# Tuning a minibinder against a Dictyoglomus DNA repair methyltransferase

The starting design is a 64-residue minibinder that lays its strands and adjoining loops against methylated-DNA--protein-cysteine methyltransferase from Dictyoglomus. All structures and binding effects here are computed, and would take experiments to confirm.

Target sequence: MKGALRVNNGFIMVEYEKSVIKRIYWTYKCEEEKDFPGKELFIDYFLGKKVDFGDLIIDLKRVPSIFKKIYEFTREIPYGKVISYKGIAEFLGNSKLQRVVGNAMKSNPFLIVVPCHRVVRSNGSIGNFSLGSEFKKYLLNLEGVKIENEKISCLRYWWH

Starting binder: MTLEEFLAKMEAAKREVEENGEAYIYFFERLPGEDGEEDEYVFFLFTEEGEEDEPGAVVLRVKQ

Predicted starting complex, target first:
Amino acid sequence: MKGALRVNNGFIMVEYEKSVIKRIYWTYKCEEEKDFPGKELFIDYFLGKKVDFGDLIIDLKRVPSIFKKIYEFTREIPYGKVISYKGIAEFLGNSKLQRVVGNAMKSNPFLIVVPCHRVVRSNGSIGNFSLGSEFKKYLLNLEGVKIENEKISCLRYWWH
Amino acid sequence: MTLEEFLAKMEAAKREVEENGEAYIYFFERLPGEDGEEDEYVFFLFTEEGEEDEPGAVVLRVKQ
Repeated sequence: MKGALRVNNGFIMVEYEKSVIKRIYWTYKCEEEKDFPGKELFIDYFLGKKVDFGDLIIDLKRVPSIFKKIYEFTREIPYGKVISYKGIAEFLGNSKLQRVVGNAMKSNPFLIVVPCHRVVRSNGSIGNFSLGSEFKKYLLNLEGVKIENEKISCLRYWWH
Repeated sequence: MTLEEFLAKMEAAKREVEENGEAYIYFFERLPGEDGEEDEYVFFLFTEEGEEDEPGAVVLRVKQ
């Protein structure tokens, strides 16, 4: 099953089976809006509301086990907060995993629900994003995180 | 590619970083298929040096 929600000049696309989400991605291709599990949460999120996606079921069976651990932790990052790639690696017990974390973020198959846009570089710069840095800034701004000169502007946005 | 070719590429990647004296970490994993689907084997290799969000992985996947 495949659903779509129009957001600005593009669409959030959700692939799912019953209530289990298989993939969430963005497209600029014109799509017909269609229902999907949690569509109301996405509508609220893009209106700038604080939303908890924690009850949505994502299928992690096809995800490597180290990426699964990374995504499960990433889902715990609070709305409007950021953490570094190194910070996630340290939580997993090995600060040398920071590049593994970066690869997991680049490979994220669950846009928004696994909030990879909340993961930034330890020097405070927002870093890369699969949809480009402007999209990453847009998502962070929606959450009330102010970006100045490509950097997180204040310590109060940092989780841990 | 075949599983044999996958395994050969995996070992070649490990040998190359070892010959270069590079510190690295790797993962090799079987991801079981769902009913009627093939298993997937994955290999990731990351050198330890570089920026947090820079690509640097050798990534191999095969279904069997």

The binder's Phe27, Phe44 and Phe46 cover a largely hydrophobic patch around target Pro64, Ile66, Phe67 and Val100, while its Glu29 hydrogen-bonds to target Ser65. Acidic binder loops flank this patch, one reaching target Lys61 and Arg62, the other target Lys96, Arg99 and Arg121. Each variant is made from the best design so far, called the template, and compared with it.

## Glu29→Tyr

Where Glu29→Tyr is made, predicted affinity drops sharply. On the binder's first strand, Glu29 rests against target Pro64 and hydrogen-bonds to both the backbone and side chain of target Ser65. The tyrosine variant has no reliable placement, plausibly because a bulky ring cannot reproduce the carboxylate's bonds.

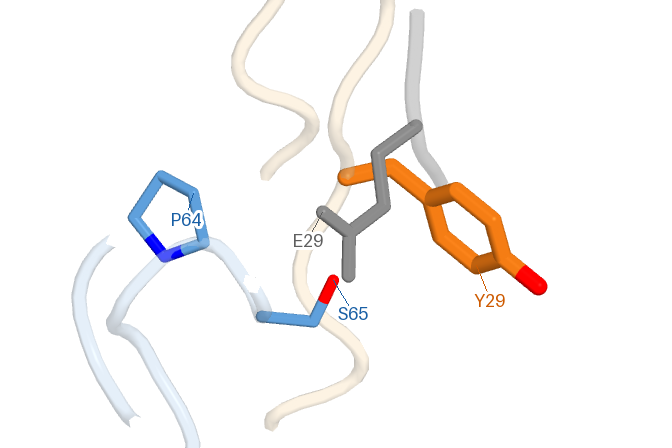
Glu29→Tyr is laid onto the earlier design's pose, with the old side chain gray, the new one orange, and target Pro64 and Ser65 blue. Here and below, any dashes link polar atoms that lie close in one sampled model; the text follows the consensus of the predictions, so the two can differ.

## Phe44→Met

The Phe44→Met variant is predicted to engage the target more strongly than the template does. This second-strand position touches target Pro64 and Phe67 with either side chain, so the contacts alone don't explain the gain. Flexible methionine may fit that hydrophobic surface more comfortably than a rigid ring. This variant becomes the template.

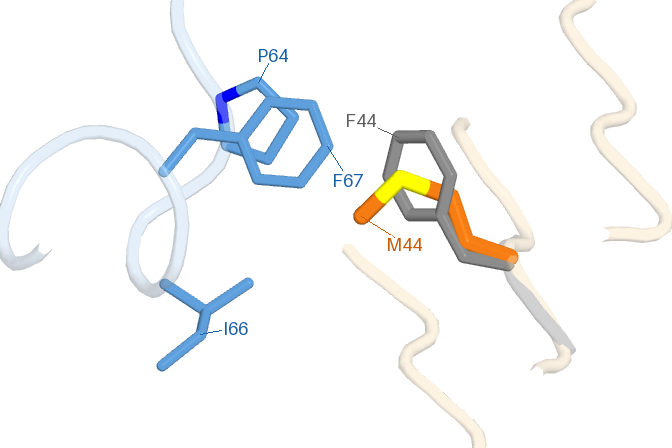
Phe44→Met is shown with target Pro64, Ile66 and Phe67.

## Ile25→Phe, Glu34→Lys, Gly50→Tyr and Ala57→Gln

The sequence containing Ile25→Phe, Glu34→Lys, Gly50→Tyr and Ala57→Gln is modelled to bind far more loosely. Packing actually grows: Phe25 meets target Lys96, Leu97 and Val100, Tyr50 meets target Gln98 and Arg99, and Gln57 also reaches that arginine. However, Lys34 gives up salt bridges to target Lys22 and Lys61 and sits against target Arg62, which loses its bridge to binder Glu37. The charge reversal or the polar Gln57 could be responsible, but neither is isolated.

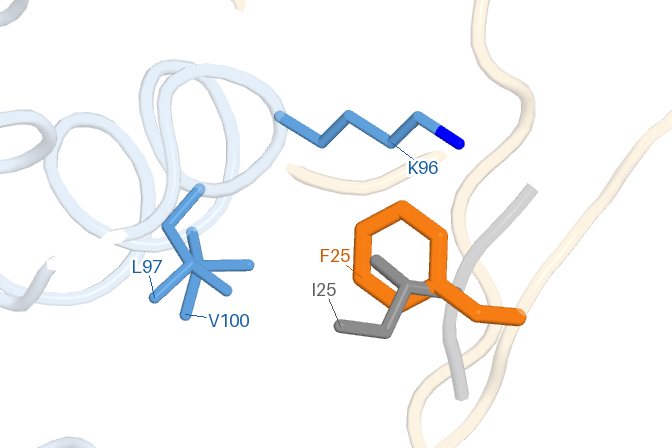
Ile25→Phe is shown with target Lys96, Leu97 and Val100.

## Glu54→Asp

With Glu54→Asp, computed affinity is essentially preserved. The loop glutamate only grazes target Arg99 and Asn103, whereas aspartate forms a salt bridge with that arginine. Binder Pro55 gains contact with target Lys106 but loses its backbone hydrogen bond to target Arg99, so the changes may cancel. The template keeps Glu54.

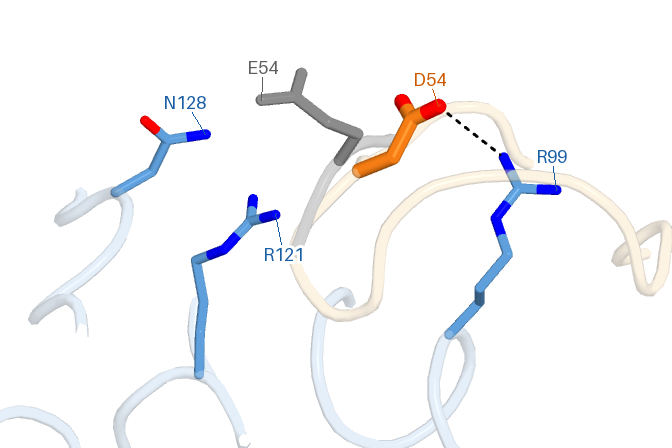
Glu54→Asp is shown with target Arg99, Arg121 and Asn128.

## Glu48→Leu and Glu54→Asp

The variant pairing Glu48→Leu with Glu54→Asp is expected to engage the target about as strongly as the template. Leu48 still lies against target Lys96 but cannot keep the salt bridge. Asp54 bonds to target Arg99 as Pro55 lets go, and binder Ile25 settles against target Leu97. This looks like an even trade, and neither mutation is kept here.

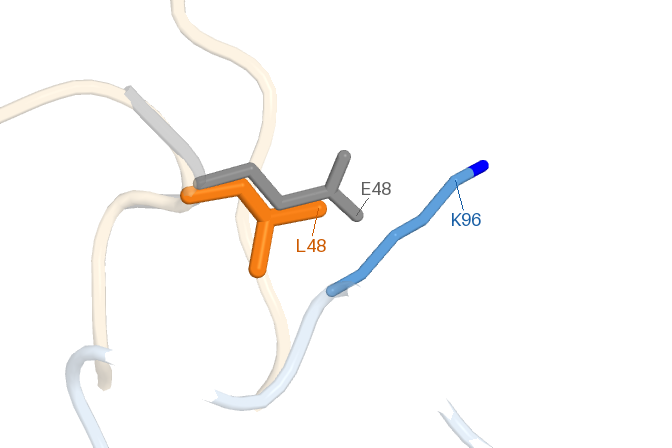
Glu48→Leu is shown beside target Lys96.

## Glu34→Gln

The sequence containing Glu34→Gln binds with roughly unchanged predicted tightness. Neutral glutamine trades the salt bridges to target Lys22 and Lys61 for simple contact with target Lys61 and Arg62. It also removes a negative charge near target Asp59, which may offset the loss, although binder Asp35 now approaches target Glu17. The template stays.

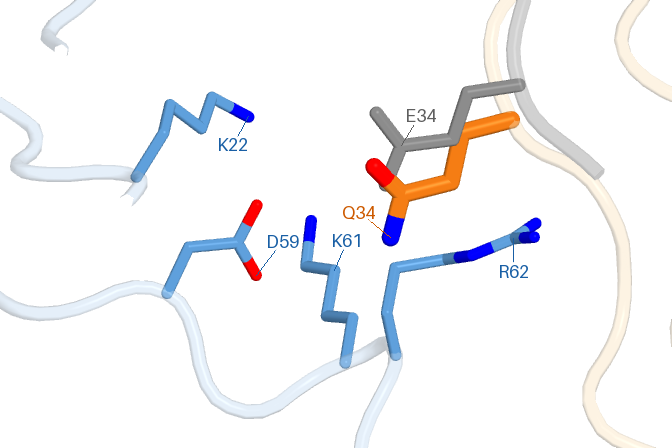
Glu34→Gln is shown with target Lys22, Asp59, Lys61 and Arg62.

## Glu29→Ile and Ala57→Arg

Where Glu29→Ile and Ala57→Arg are made, modelled affinity falls steeply, and no dependable complex emerges. Isoleucine cannot supply the side-chain hydrogen bonds to target Ser65, while arginine puts a long, charged group where the third-strand alanine just brushes target Asn103. Either could do the damage.

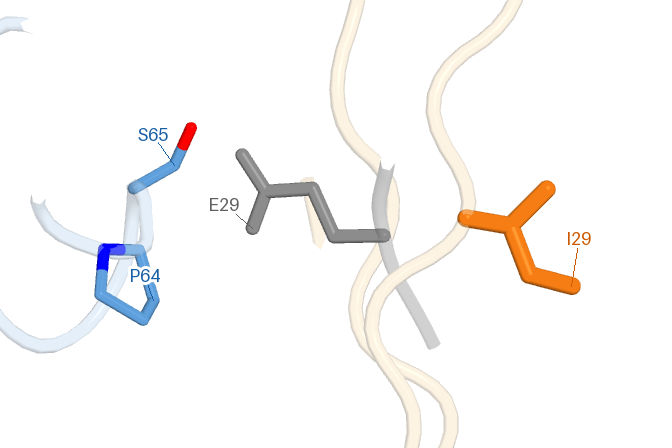
Glu29→Ile is shown with target Pro64 and Ser65.

## Asp53→Thr

The Asp53→Thr variant is computed to hold the target about as strongly as the template does. The loop aspartate makes a salt bridge with target Arg121 and a hydrogen bond to the backbone of target Asn128. Threonine loses both, but stays against target Tyr85 and hydrogen-bonds to the arginine, suggesting that a neutral polar group suffices. The template retains Asp53.

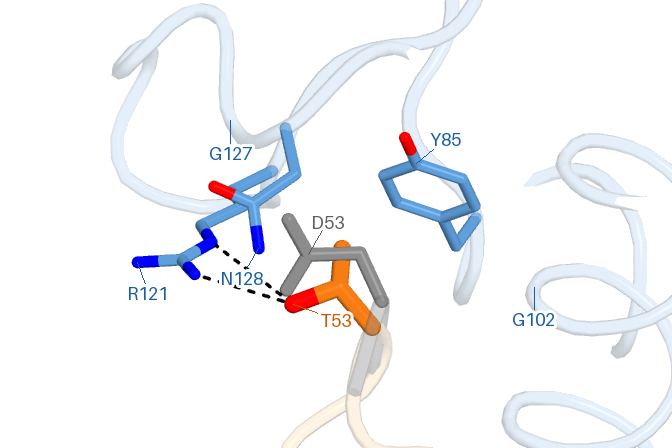
Asp53→Thr is shown with target Tyr85, Arg121 and Asn128.

## Phe27→Tyr, Glu48→Leu and Glu52→Tyr

The sequence containing Phe27→Tyr, Glu48→Leu and Glu52→Tyr is predicted to bind more tightly. Tyr27 keeps the ring contact with target Ile66 and Val100, while Leu48 gives up the salt bridge to target Lys96. Tyr52 remains against target Tyr85, Gln98 and Arg121, adds target Gly102, and exchanges hydrogen bonds to target Lys86 and Ser122 for one to the backbone of target Asn128.

Elsewhere, binder Pro32 and Glu51 gain backbone hydrogen bonds, while binder Glu37 and Asp53 lose contacts. No single mutation can take the credit, and all three enter the template.

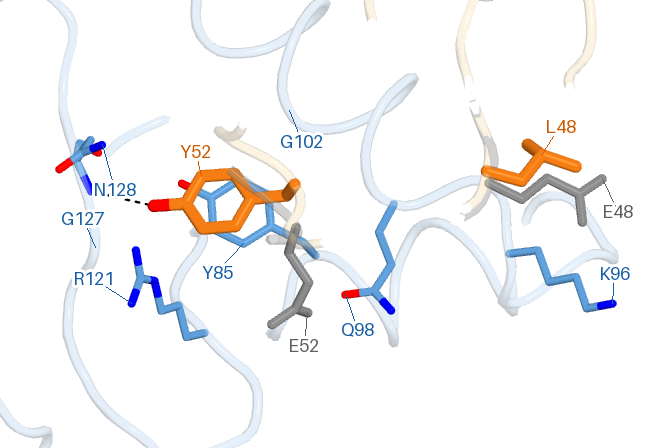
Glu52→Tyr and Glu48→Leu are shown with target Tyr85, Lys96, Gln98, Arg121 and Asn128.

## Phe46→Met

With Phe46→Met, predicted affinity plunges. In the template, this second-strand ring sits among target Phe67, Arg99, Val100 and Asn103, and without it the binder cannot be placed with confidence. The swap that helps at binder position 44 fails here, probably because this central site needs a broad, rigid surface.

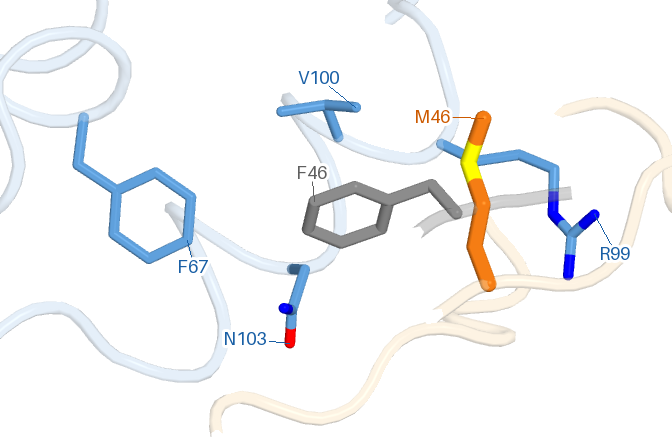
Phe46→Met is shown among target Phe67, Arg99, Val100 and Asn103.

## Ala57→Asn

The Ala57→Asn variant is modelled to engage the target far less strongly than the template. Both side chains only skim target Arg99 and Asn103, so direct contacts explain little. Farther away, binder Ile25 loses its packing against target Leu97, as does binder Tyr27 against target Val100. A polar amide here may disturb how the strands sit.

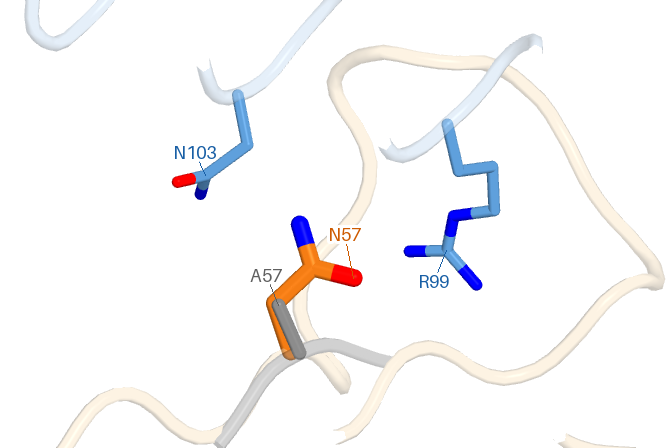
Ala57→Asn is shown with target Arg99 and Asn103.

## Tyr52→Glu and Glu54→Asp

The sequence containing Tyr52→Glu and Glu54→Asp binds with about the same computed tightness. Glu52 recovers its hydrogen bonds to target Lys86 and Ser122, and Asp54 replaces a backbone hydrogen bond to target Arg99 with a salt bridge. This hints that Tyr52 is not essential to the earlier gain, though Asp54 could be compensating. The template is unchanged.

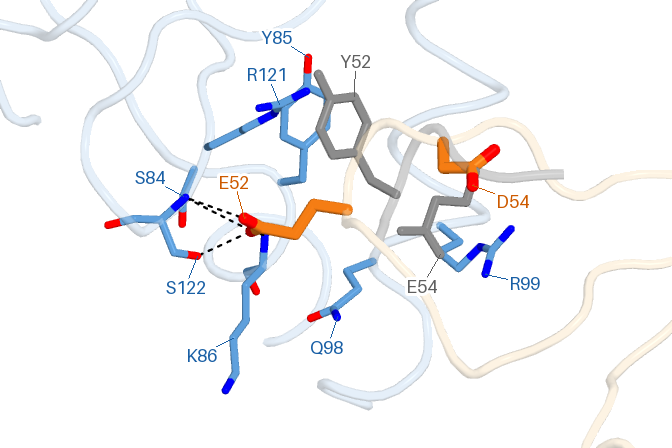
Tyr52→Glu and Glu54→Asp are shown with target Tyr85, Lys86, Arg99, Arg121 and Ser122.

## Glu34→Trp, Thr47→Asp, Tyr52→Leu and Gly56→Asp

Where Glu34→Trp, Thr47→Asp, Tyr52→Leu and Gly56→Asp are combined, expected affinity falls a long way. The bound arrangement is too uncertain to read new contacts from. Tryptophan cannot keep the salt bridge to target Lys61, nor leucine the side-chain bond to target Asn128, and both aspartates alter the surroundings of target Arg99. Blame cannot be assigned among them.

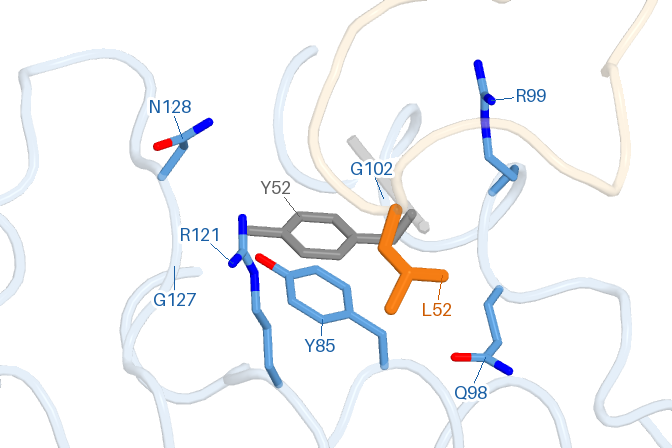
Tyr52→Leu is shown with target Tyr85, Gln98, Arg121 and Asn128.

## Lys14→Ile and Val59→Phe

The variant with Lys14→Ile and Val59→Phe is predicted to engage the target more strongly than the template. On the third strand, Val59 makes no lasting contact, whereas the larger phenylalanine reaches target Asn103. Position 14, in the binder's helix, has no steady contact in either form. The added packing is the more visible explanation, but Ile14 could act through the fold. Both are carried forward.

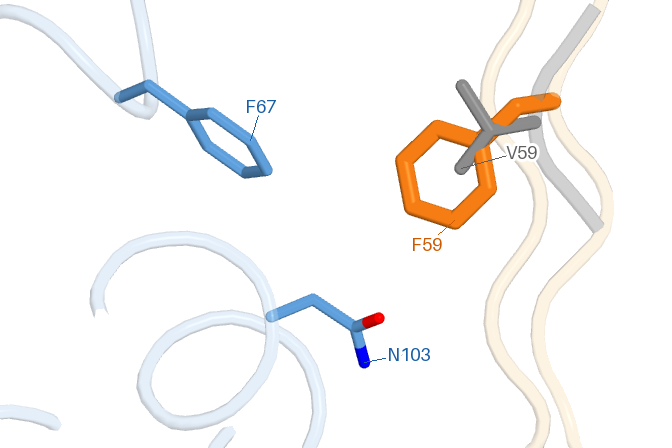
Val59→Phe is shown with target Phe67 and Asn103.

## Gly33→Lys

The sequence containing Gly33→Lys is expected to bind more loosely. Either loop residue makes only glancing contact with target Arg62, so the contacts offer no clear cause. Lysine may be repelled by this basic region, or the loop may need glycine's backbone freedom. Gly33 stays.

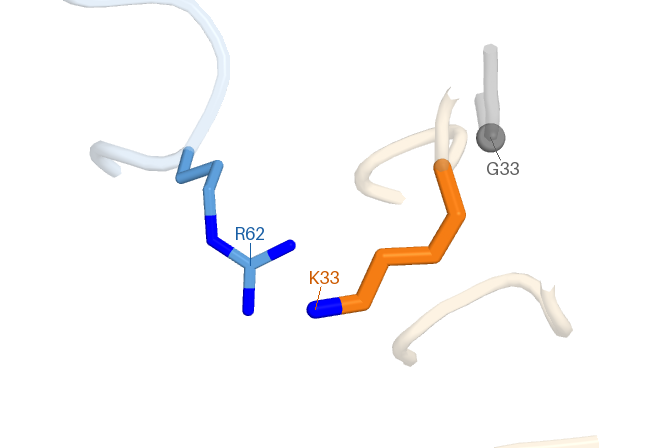
Gly33→Lys is shown beside target Arg62.

## Glu49→Asp, Glu54→Asp, Gly56→Ala and Ala57→Val

Where Glu49→Asp, Glu54→Asp, Gly56→Ala and Ala57→Val are made, predicted affinity climbs. Binder positions 47, 49, 51 and 54 lose backbone hydrogen bonds to target Arg99, while binder Pro55 gains one. Asp54 now lies against that arginine, which Asp49 and Val57 only brush, and both Asp54 and Ala56 make backbone hydrogen bonds to target Asn103. Binder Arg61 also bonds to the backbone of target Arg62. The loop seems to settle into a better arrangement as a unit, and all four mutations are kept.

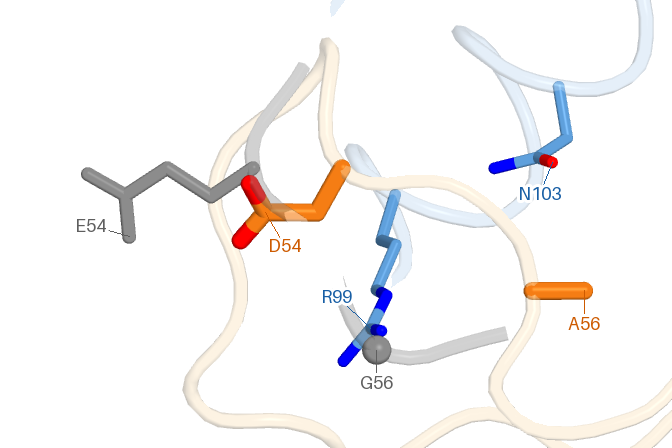
Glu54→Asp and Gly56→Ala are shown with target Arg99 and Asn103.

## The resulting design

The best design overall combines Lys14→Ile, Phe27→Tyr, Phe44→Met, Glu48→Leu, Glu49→Asp, Glu52→Tyr, Glu54→Asp, Gly56→Ala, Ala57→Val and Val59→Phe. It is predicted to bind far better than the start, with a confidently modelled interface.

Final binder: MTLEEFLAKMEAAIREVEENGEAYIYYFERLPGEDGEEDEYVFMLFTLDGEYDDPAVVFLRVKQ

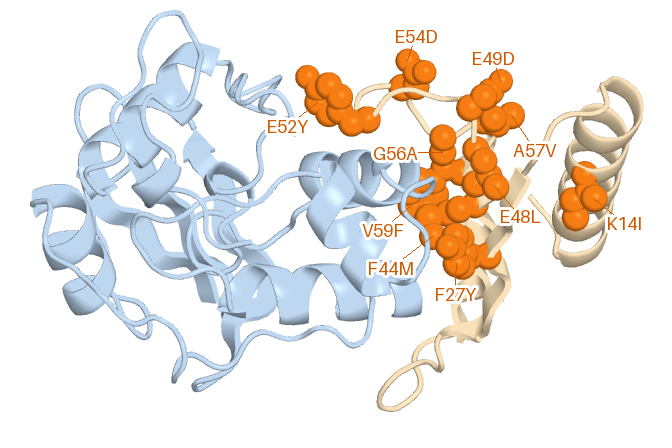
The final complex shows the target in pale blue and the binder in pale orange, with side chains that differ from the start as orange spheres.

## What this target wants from a binder

The predictions favor strands that cover target Pro64, Ile66, Phe67 and Val100, with aromatic rings at binder positions 27 and 46 and methionine at 44. Binder Phe59, which ends up against target Phe67, probably extends that cover. At the edge, they favor binder Glu29 for its hydrogen bonds to target Ser65.

Around this center, the models favor acidic loops facing target Lys61, Arg62 and Arg99, with binder Thr47 and the backbone of positions 54 to 56 hydrogen-bonding along the helix that carries target Arg99 and Asn103. Individual salt bridges appear negotiable, since binder positions 34, 48 and 53 accept neutral residues. Position 52 seems to accommodate tyrosine or glutamate against target Tyr85 and Arg121.

The predictions argue against replacing binder Glu29 or Phe46, and against lysine at position 33 and possibly 34. At binder position 57 they favor alanine or valine and disfavor asparagine, with glutamine and arginine also suspect, though tested only alongside other mutations.